# Refining a minibinder against cystatin-B, mutation by mutation

The target is cystatin-B from a neopterygian fish: MSMMCGGISAPLDADEDIQKMCDNVKPHAEEKAGKKYDVFTAKTYTTQIVSGTNYFIKIHVGGDDHVHLRVYKKLPCHGGGLELSGMQHSKSLQDPIAYF

The starting design is an 85-residue minibinder: QDEKLDYETLHRILAEHAEITEVRKEGDAWVVRARLFHRLKSGRIIRIRVRVRSKGSRIKAIEKIVMKIYIRAAKKLGLPPHPHQ

Here is the predicted structure of the unmutated complex.
Amino acid sequence: MSMMCGGISAPLDADEDIQKMCDNVKPHAEEKAGKKYDVFTAKTYTTQIVSGTNYFIKIHVGGDDHVHLRVYKKLPCHGGGLELSGMQHSKSLQDPIAYF
Amino acid sequence: QDEKLDYETLHRILAEHAEITEVRKEGDAWVVRARLFHRLKSGRIIRIRVRVRSKGSRIKAIEKIVMKIYIRAAKKLGLPPHPHQ
């Protein structure tokens, strides 16, 4: 049983604005992965309310391969901005977006 | 056991017990709902339900509901909603 089941939203399909968020942090994700991504397509995401919003985003990176990103979007009163705060590699399309 | 009512506790309560419960397109606007229900160790109950309607993007509507519930939860804990940077 998840200790965070009340804090994580149901999954939503990615849209244009989520893809822009992913593109913003893509260089940092490539640095963490040690490689460049020619395919970097957001598929789905969940949210968590914090002192802003954590977005847990499933990204297709080519073939059957996916990564999950945790992107923290700060509230404006905390300076705003985006932070790639976590990354999971070697995910499939079917792997659930879990809290990490 | 005493429970400190500080920003660390506020952020933990939000992360563990607050939830966006609905994200829905309504005409040219997005409607988002969120709630928080939590019993403090003192026995005090924090119960918050919030709603926004925003004509901007879905992500902007999500940001608005997050700001709204954060502000209300902070007030319930006796904390300023905009801590000094």

The site centres on the target's strand residues Y45 to I49 and the V50–S51–G52 loop. Target L12 to M21 lie on one side, and the L75 to H78 loop on the other. The binder approaches with two helices, its first strand and adjoining loops.

All structures and outcomes here are computed, and none has been tested by experiment. Each trial modifies the best design so far and is compared with it. Target residues are labelled as such; all others are the binder's.

## Trial 1: S57→W/I69→F

Loop residue S57 grazes target D17, while I69, in helix 2, rests on target I49. Predicted binding deteriorates sharply after S57→W/I69→F, so the starting design stays. The variant has no reliable pose. Added bulk at either position could be responsible.

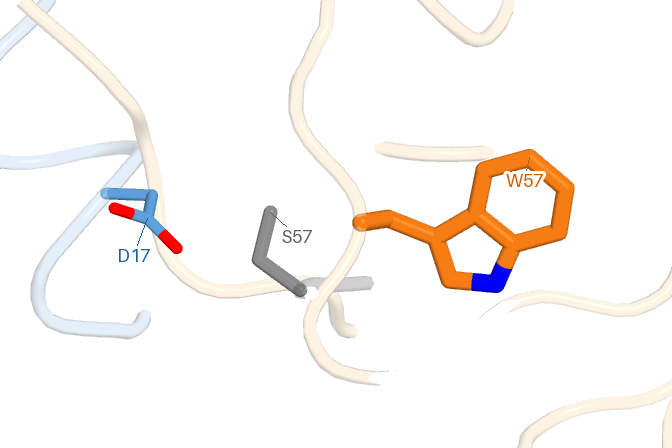
S57→W near target D17, with the variant overlaid on the earlier pose; in close-ups the old side chain is gray, the new one orange and target residues blue. Here and below, any dashes link polar atoms that lie close in one sampled model; the text goes by what most predictions agree on, which may be fewer bonds.

## Trial 2: I20→W

I20, in strand 1, leans on target I49. Think of I20→W as a predicted upgrade to binding; it is carried forward. Tryptophan keeps that contact, spreads over target G7, I8 and S9, and hydrogen-bonds to target T47 and the G7 backbone. Its broad ring and polar NH probably suit a surface mixing hydrophobic and polar groups. H11 and L14 also reach target V50, though helix 2 sheds some packing.

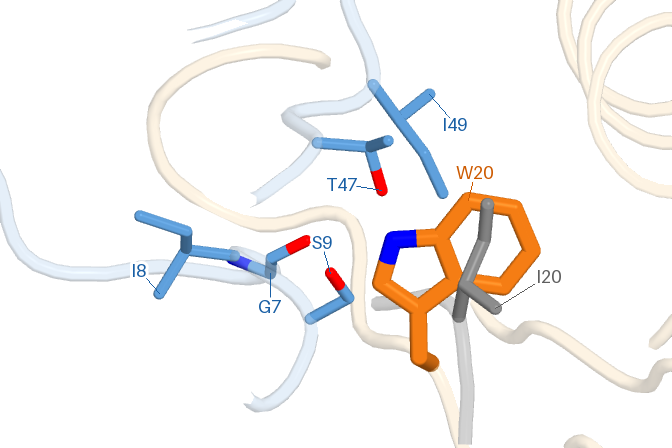
I20→W with target G7, I8, S9, T47 and I49.

## Trial 3: V66→I/Y70→P

In helix 2, V66 touches target I49 and G52. Y70 lies against target S51, L75 and H78, hydrogen-bonding to the last. The computed verdict on V66→I/Y70→P is greatly reduced binding, and the pair is dropped. In a different pose, I66 meets target L75 and P70 only target V50. Proline removes the aromatic ring and may distort the helix, but its effect is not isolated.

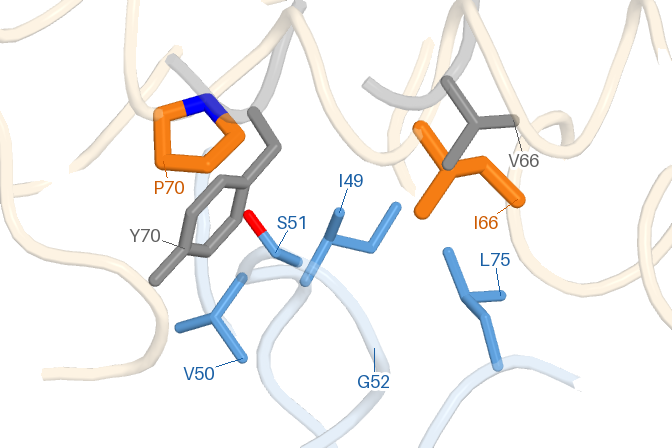
V66→I/Y70→P with target I49 to G52 and L75, the old binder overlaid on the new pose.

## Trial 4: R58→K/H82→N

R58, in helix 2, touches target L12 and hydrogen-bonds to target Y45 and the D13 backbone. Loop residue H82 rests on target C77. Modelled binding improves after R58→K/H82→N, and both are kept. Lysine retains the L12 and D13 interactions and packs against Y45 instead of bonding to it, while N82 only brushes C77. I59 gains target Y45 and Y55 but loses I18. The slimmer lysine may let the helix settle, although either mutation could supply the gain.

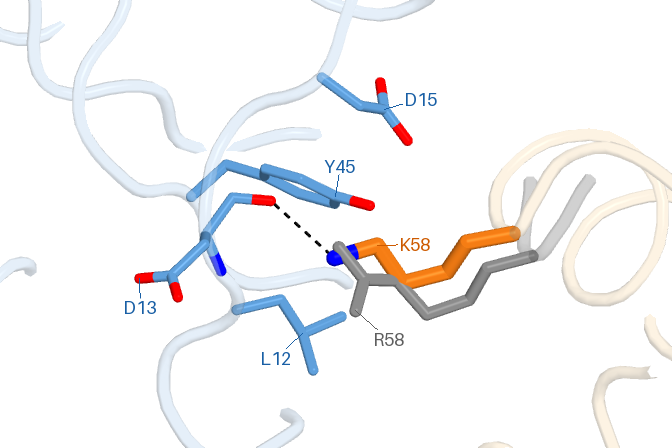
R58→K with target L12, D13, D15 and Y45.

## Trial 5: H38→R/I62→F

H38, in strand 2, has no lasting target contact. I62, in helix 2, skims target L12, Y45, T47, T53 and Y55. Think of H38→R/I62→F as a major predicted downgrade, which is discarded. No convincing pose emerges. The space around I62 may be too tight for a ring, though R38 could also matter.

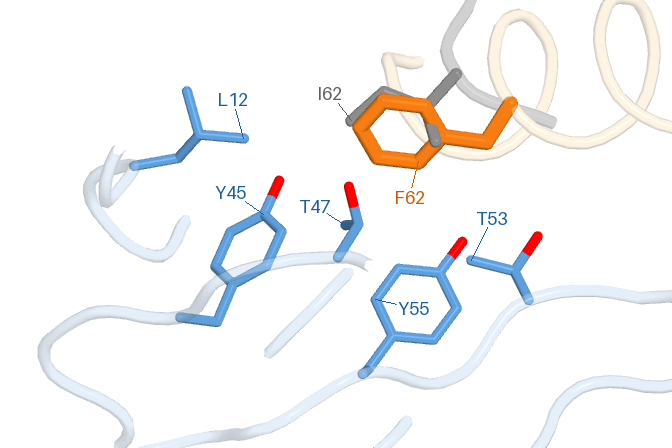
I62→F among target L12, Y45, T47, T53 and Y55.

## Trial 6: I69→F

I69 now only grazes target I49. The verdict on I69→F alone is reduced predicted binding, so isoleucine stays. Phenylalanine makes no closer contact, and a hydrogen bond from W20 to target T47 disappears. The ring seems to add bulk without useful packing.

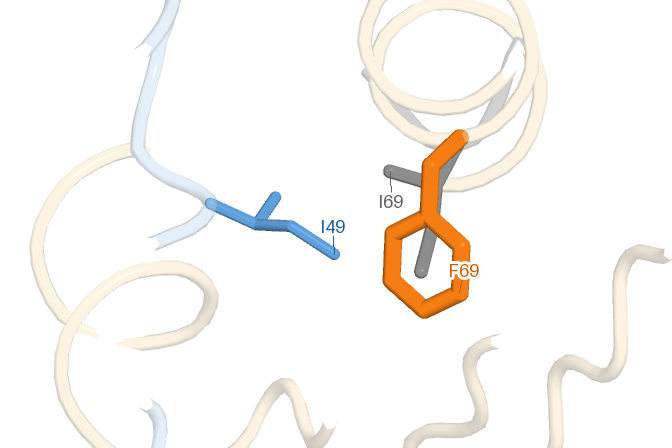
I69→F beside target I49.

## Trial 7: K58→R/I62→F

K58 touches target L12 and Y45 and bonds to the D13 backbone; I62 sits lightly against the neighbouring strands. Computed binding deteriorates severely after K58→R/I62→F, and neither is kept. The pose again becomes uncertain. Earlier designs accommodate R58, so suspicion falls on F62, shared with trial 5 but never tested alone.

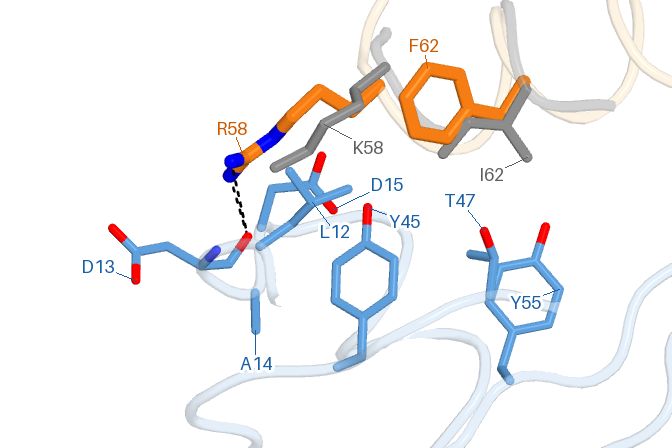
K58→R/I62→F with target L12 to D15, Y45, T47 and Y55.

## Trial 8: L14→M/V66→I

L14, in helix 1, covers target I49 and V50, while V66 sits against target G52. Think of L14→M/V66→I as a large downgrade in modelled binding; it is set aside. M14 shifts to target V50 and S51, I66 adds target I49 and T53, and A15 loses its backbone hydrogen bond with target Q48. Extra contacts may not compensate for a disturbed fit around this loop.

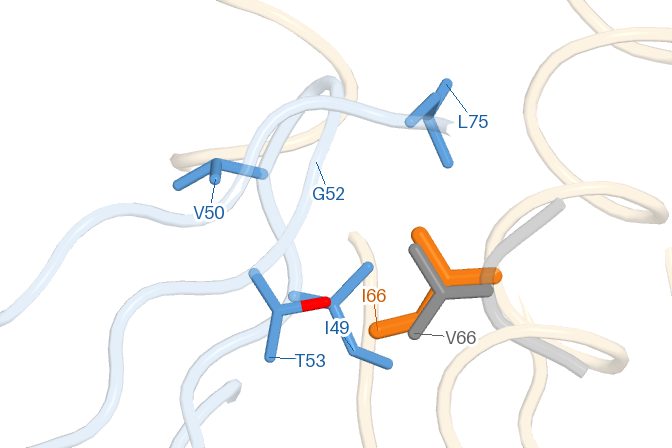
V66→I with target I49, V50, G52, T53 and L75.

## Trial 9: A18→L/M67→F

Loop residue A18 nestles against target I49, and M67, in helix 2, lies along target L75, P76 and C77. The predicted verdict on A18→L/M67→F is much weaker binding, so both are rejected. No dependable pose is found. Leucine may crowd the alanine's space, or a rigid ring may fit less well than flexible methionine.

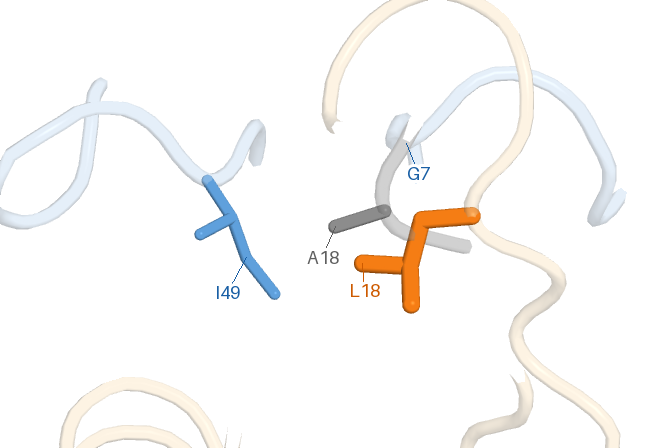
A18→L near target G7 and I49.

## Trial 10: L14→A/I59→V

L14 contacts target I49 and V50; I59, in helix 2, meets target D17, Y45 and Y55. Expected binding deteriorates markedly after L14→A/I59→V, and the pair is dropped. A14 keeps its partners, but V59 trades both tyrosines for target I18, and W20 loses a bond to target T47. Shortening both side chains probably leaves the interface underfilled.

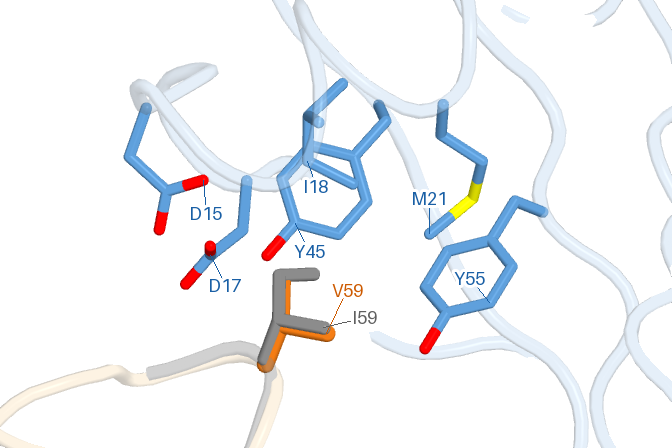
I59→V with target D15, D17, I18, M21, Y45 and Y55.

## Trial 11: L14→Q/Y70→L

L14 rests on target I49 and V50, and Y70 spans target S51, L75 and H78. Think of L14→Q/Y70→L as a steep predicted downgrade, also discarded. The variant cannot be placed reliably. Glutamine brings polarity to a hydrophobic patch, while leucine cannot form tyrosine's hydrogen bond to target H78; either might be costly.

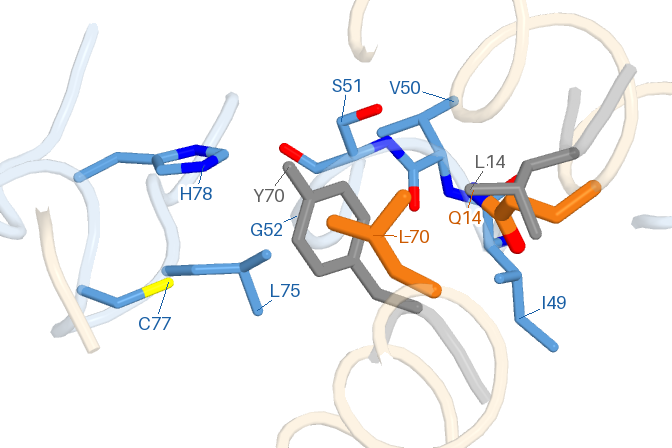
L14→Q/Y70→L with target I49 to G52, L75, C77 and H78, the variant overlaid on the earlier pose.

## Trial 12: P81→N

P81, in the final loop, makes a backbone hydrogen bond with target H78. The modelled verdict on P81→N is reduced binding, so proline remains. N81 has no persistent contact and P83 leaves target H78, although H11 gains hydrogen bonds to target S51. Asparagine may change how this loop lies.

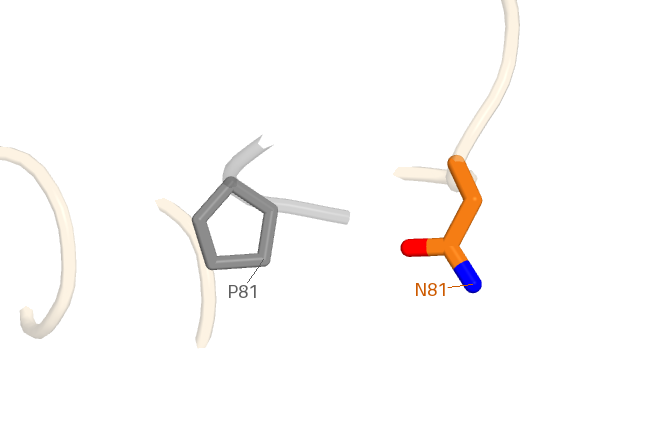
P81→N, with the old binder overlaid on the new pose and no target residue close enough to draw.

## Trial 13: E63→W

E63, in helix 2, hydrogen-bonds to target Y55 and forms a salt bridge with target K73. Predicted binding deteriorates after E63→W, and glutamate stays. Tryptophan stretches along target K73 to P76 but gives up both polar interactions. Hydrogen bonds from W20 to target T47 and from Y70 to target H78 also vanish. Broader packing apparently cannot replace matched charge and hydrogen bonding here.

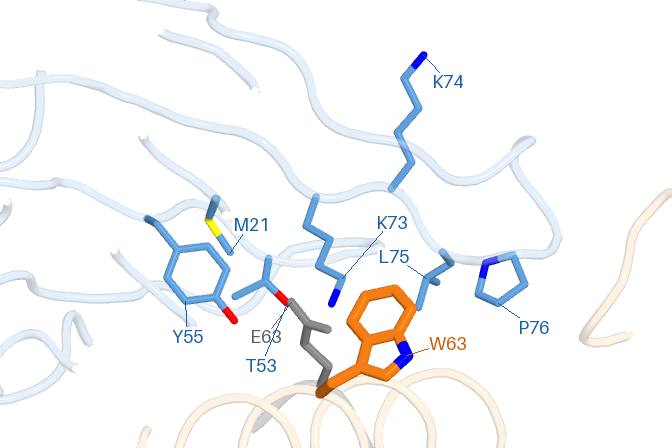
E63→W with target M21, T53, Y55 and K73 to P76.

## Trial 14: V23→I/I59→F

V23, in strand 1, just reaches target L12, while I59 touches target D17, Y45 and Y55. Think of V23→I/I59→F as a computed upgrade to binding; both are carried forward. I23 settles onto target L12. F59 contacts target D17, I18, Y55 and K73, with a backbone hydrogen bond to target D15. I62 gains target Y45 and E63 bonds to target T53, though W20 loses a bond to target T47. Both larger side chains plausibly fill spare room, but their contributions cannot be separated.

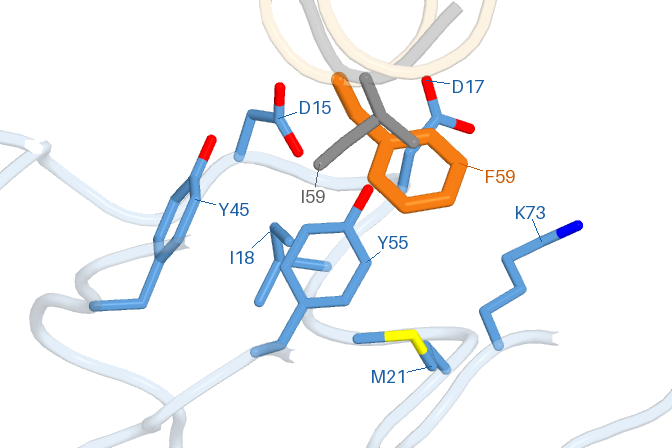
I59→F with target D15, D17, I18, M21, Y45, Y55 and K73.

## Trial 15: K58→M

K58 lies against target L12 and Y45 while bonding to the D13 backbone. The verdict on K58→M is greatly reduced predicted binding, so lysine is retained. Methionine keeps only L12, and the hydrogen bonds from A15 to target Q48 and from E63 to target T53 disappear. Since methionine is similar in length, the missing charged, hydrogen-donating tip is the likely cause.

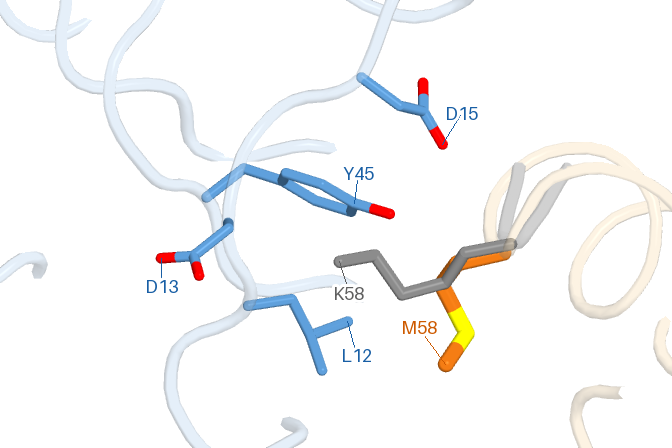
K58→M with target L12, D13, D15 and Y45.

## Trial 16: A18→R

A18 sits against target I49. Modelled binding deteriorates drastically after A18→R, and alanine stays. No trustworthy pose remains. Together with the leucine of trial 9, this suggests that the position has little room for a large side chain.

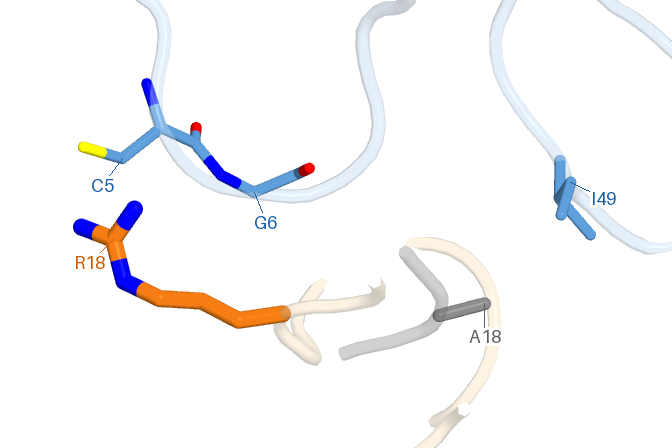
A18→R near target C5, G6 and I49, the variant overlaid on the earlier pose.

## Trial 17: K58→P/A73→G

K58 engages target L12, D13 and Y45, whereas A73, further along helix 2, has no regular target contact. Think of K58→P/A73→G as a severe downgrade in expected binding; it is rejected. The pose is unresolved. Proline removes lysine's bonding tip, and both substitutions could unsettle the helix.

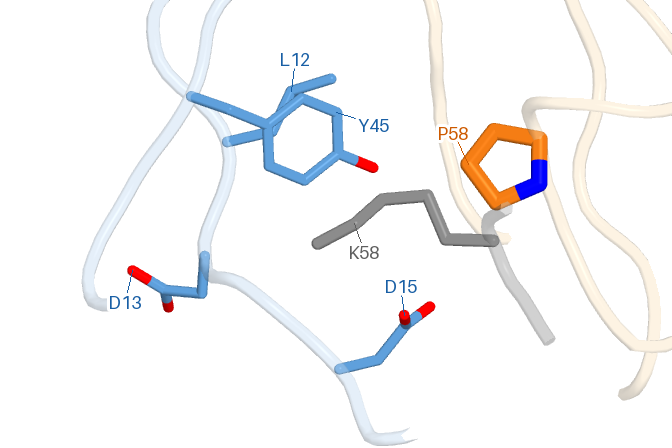
K58→P with target L12, D13, D15 and Y45, the variant overlaid on the earlier pose.

## Trial 18: P81→T

P81 bonds through its backbone to target H78. The computed verdict on P81→T is essentially unchanged binding, and the best design so far stands. T81 only brushes target C77, while I62 leaves target T47 and N82 leaves C77. Threonine loses the H78 bond just as asparagine does, so that bond alone cannot explain trial 12. The contacts do not clearly account for the difference.

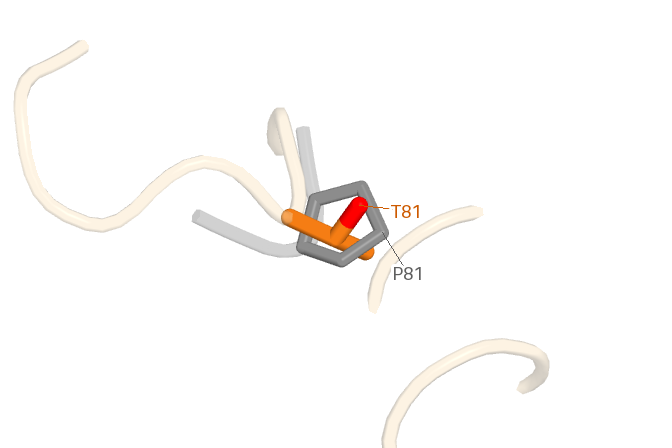
P81→T, with no target residue close enough to draw.

## Trial 19: W20→F/S57→D

W20 covers target S9, T47 and I49 and bonds to the target's G7 and T47 backbones. S57 now hydrogen-bonds to target D17. Predicted binding deteriorates steeply after W20→F/S57→D, and neither is kept. The pose shifts: F20 retains only packing against T47 and I49, and D57 brings a like charge near D17. K58 gains a salt bridge with target D15, but H11 and L14 leave target V50. Lost hydrogen bonds and charge repulsion are both plausible causes.

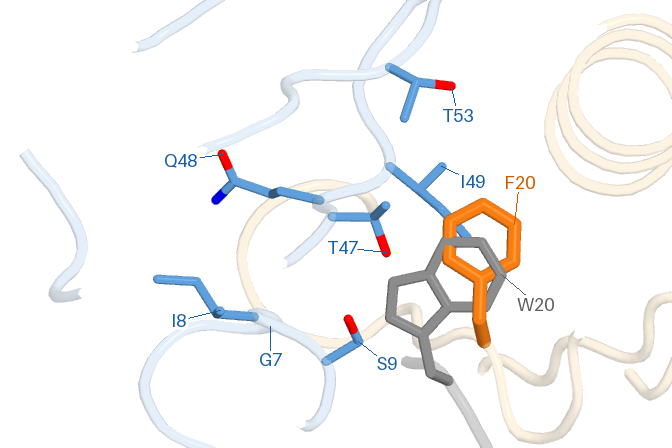
W20→F with target G7 to S9, T47 to I49 and T53.

## What this target wants

The overall best design comes from trial 14 and carries I20→W/V23→I/R58→K/I59→F/H82→N. It has a confidently modelled interface and is predicted to bind far better than the start.

Its sequence is: QDEKLDYETLHRILAEHAEWTEIRKEGDAWVVRARLFHRLKSGRIIRIRVRVRSKGSKFKAIEKIVMKIYIRAAKKLGLPPNPHQ

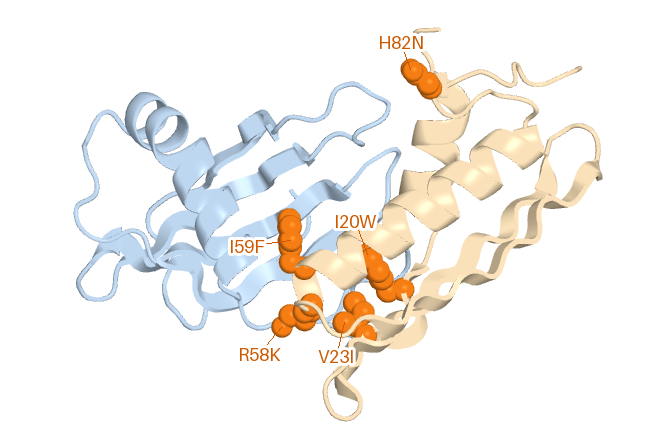
The final complex, with the target pale blue, the binder pale orange and side chains that differ from the start shown as orange spheres.

The predictions favor a large aromatic that can hydrogen-bond at position 20, bridging target G7 and S9 to T47 and I49. They also favor a basic side chain at 58 reaching the target D13 backbone, glutamate at 63 facing target K73 and Y55, and a small alanine at 18 against target I49. Single mutations support each of these choices.

Paired mutations give less certain support to phenylalanine at 59 near target I18 and Y55, and isoleucine at 23 on target L12. The same holds for keeping L14 and V66 around the target's V50 to G52 loop, and M67 and Y70 along its L75 to H78 loop.

The predictions discourage a bulky residue at 18, phenylalanine at 69 and loss of the charges at 58 or 63. More tentatively, they argue against a ring at 62, proline in helix 2 and an acid facing target D17. Larger side chains seem to help only where there is room and the existing polar pairings largely survive.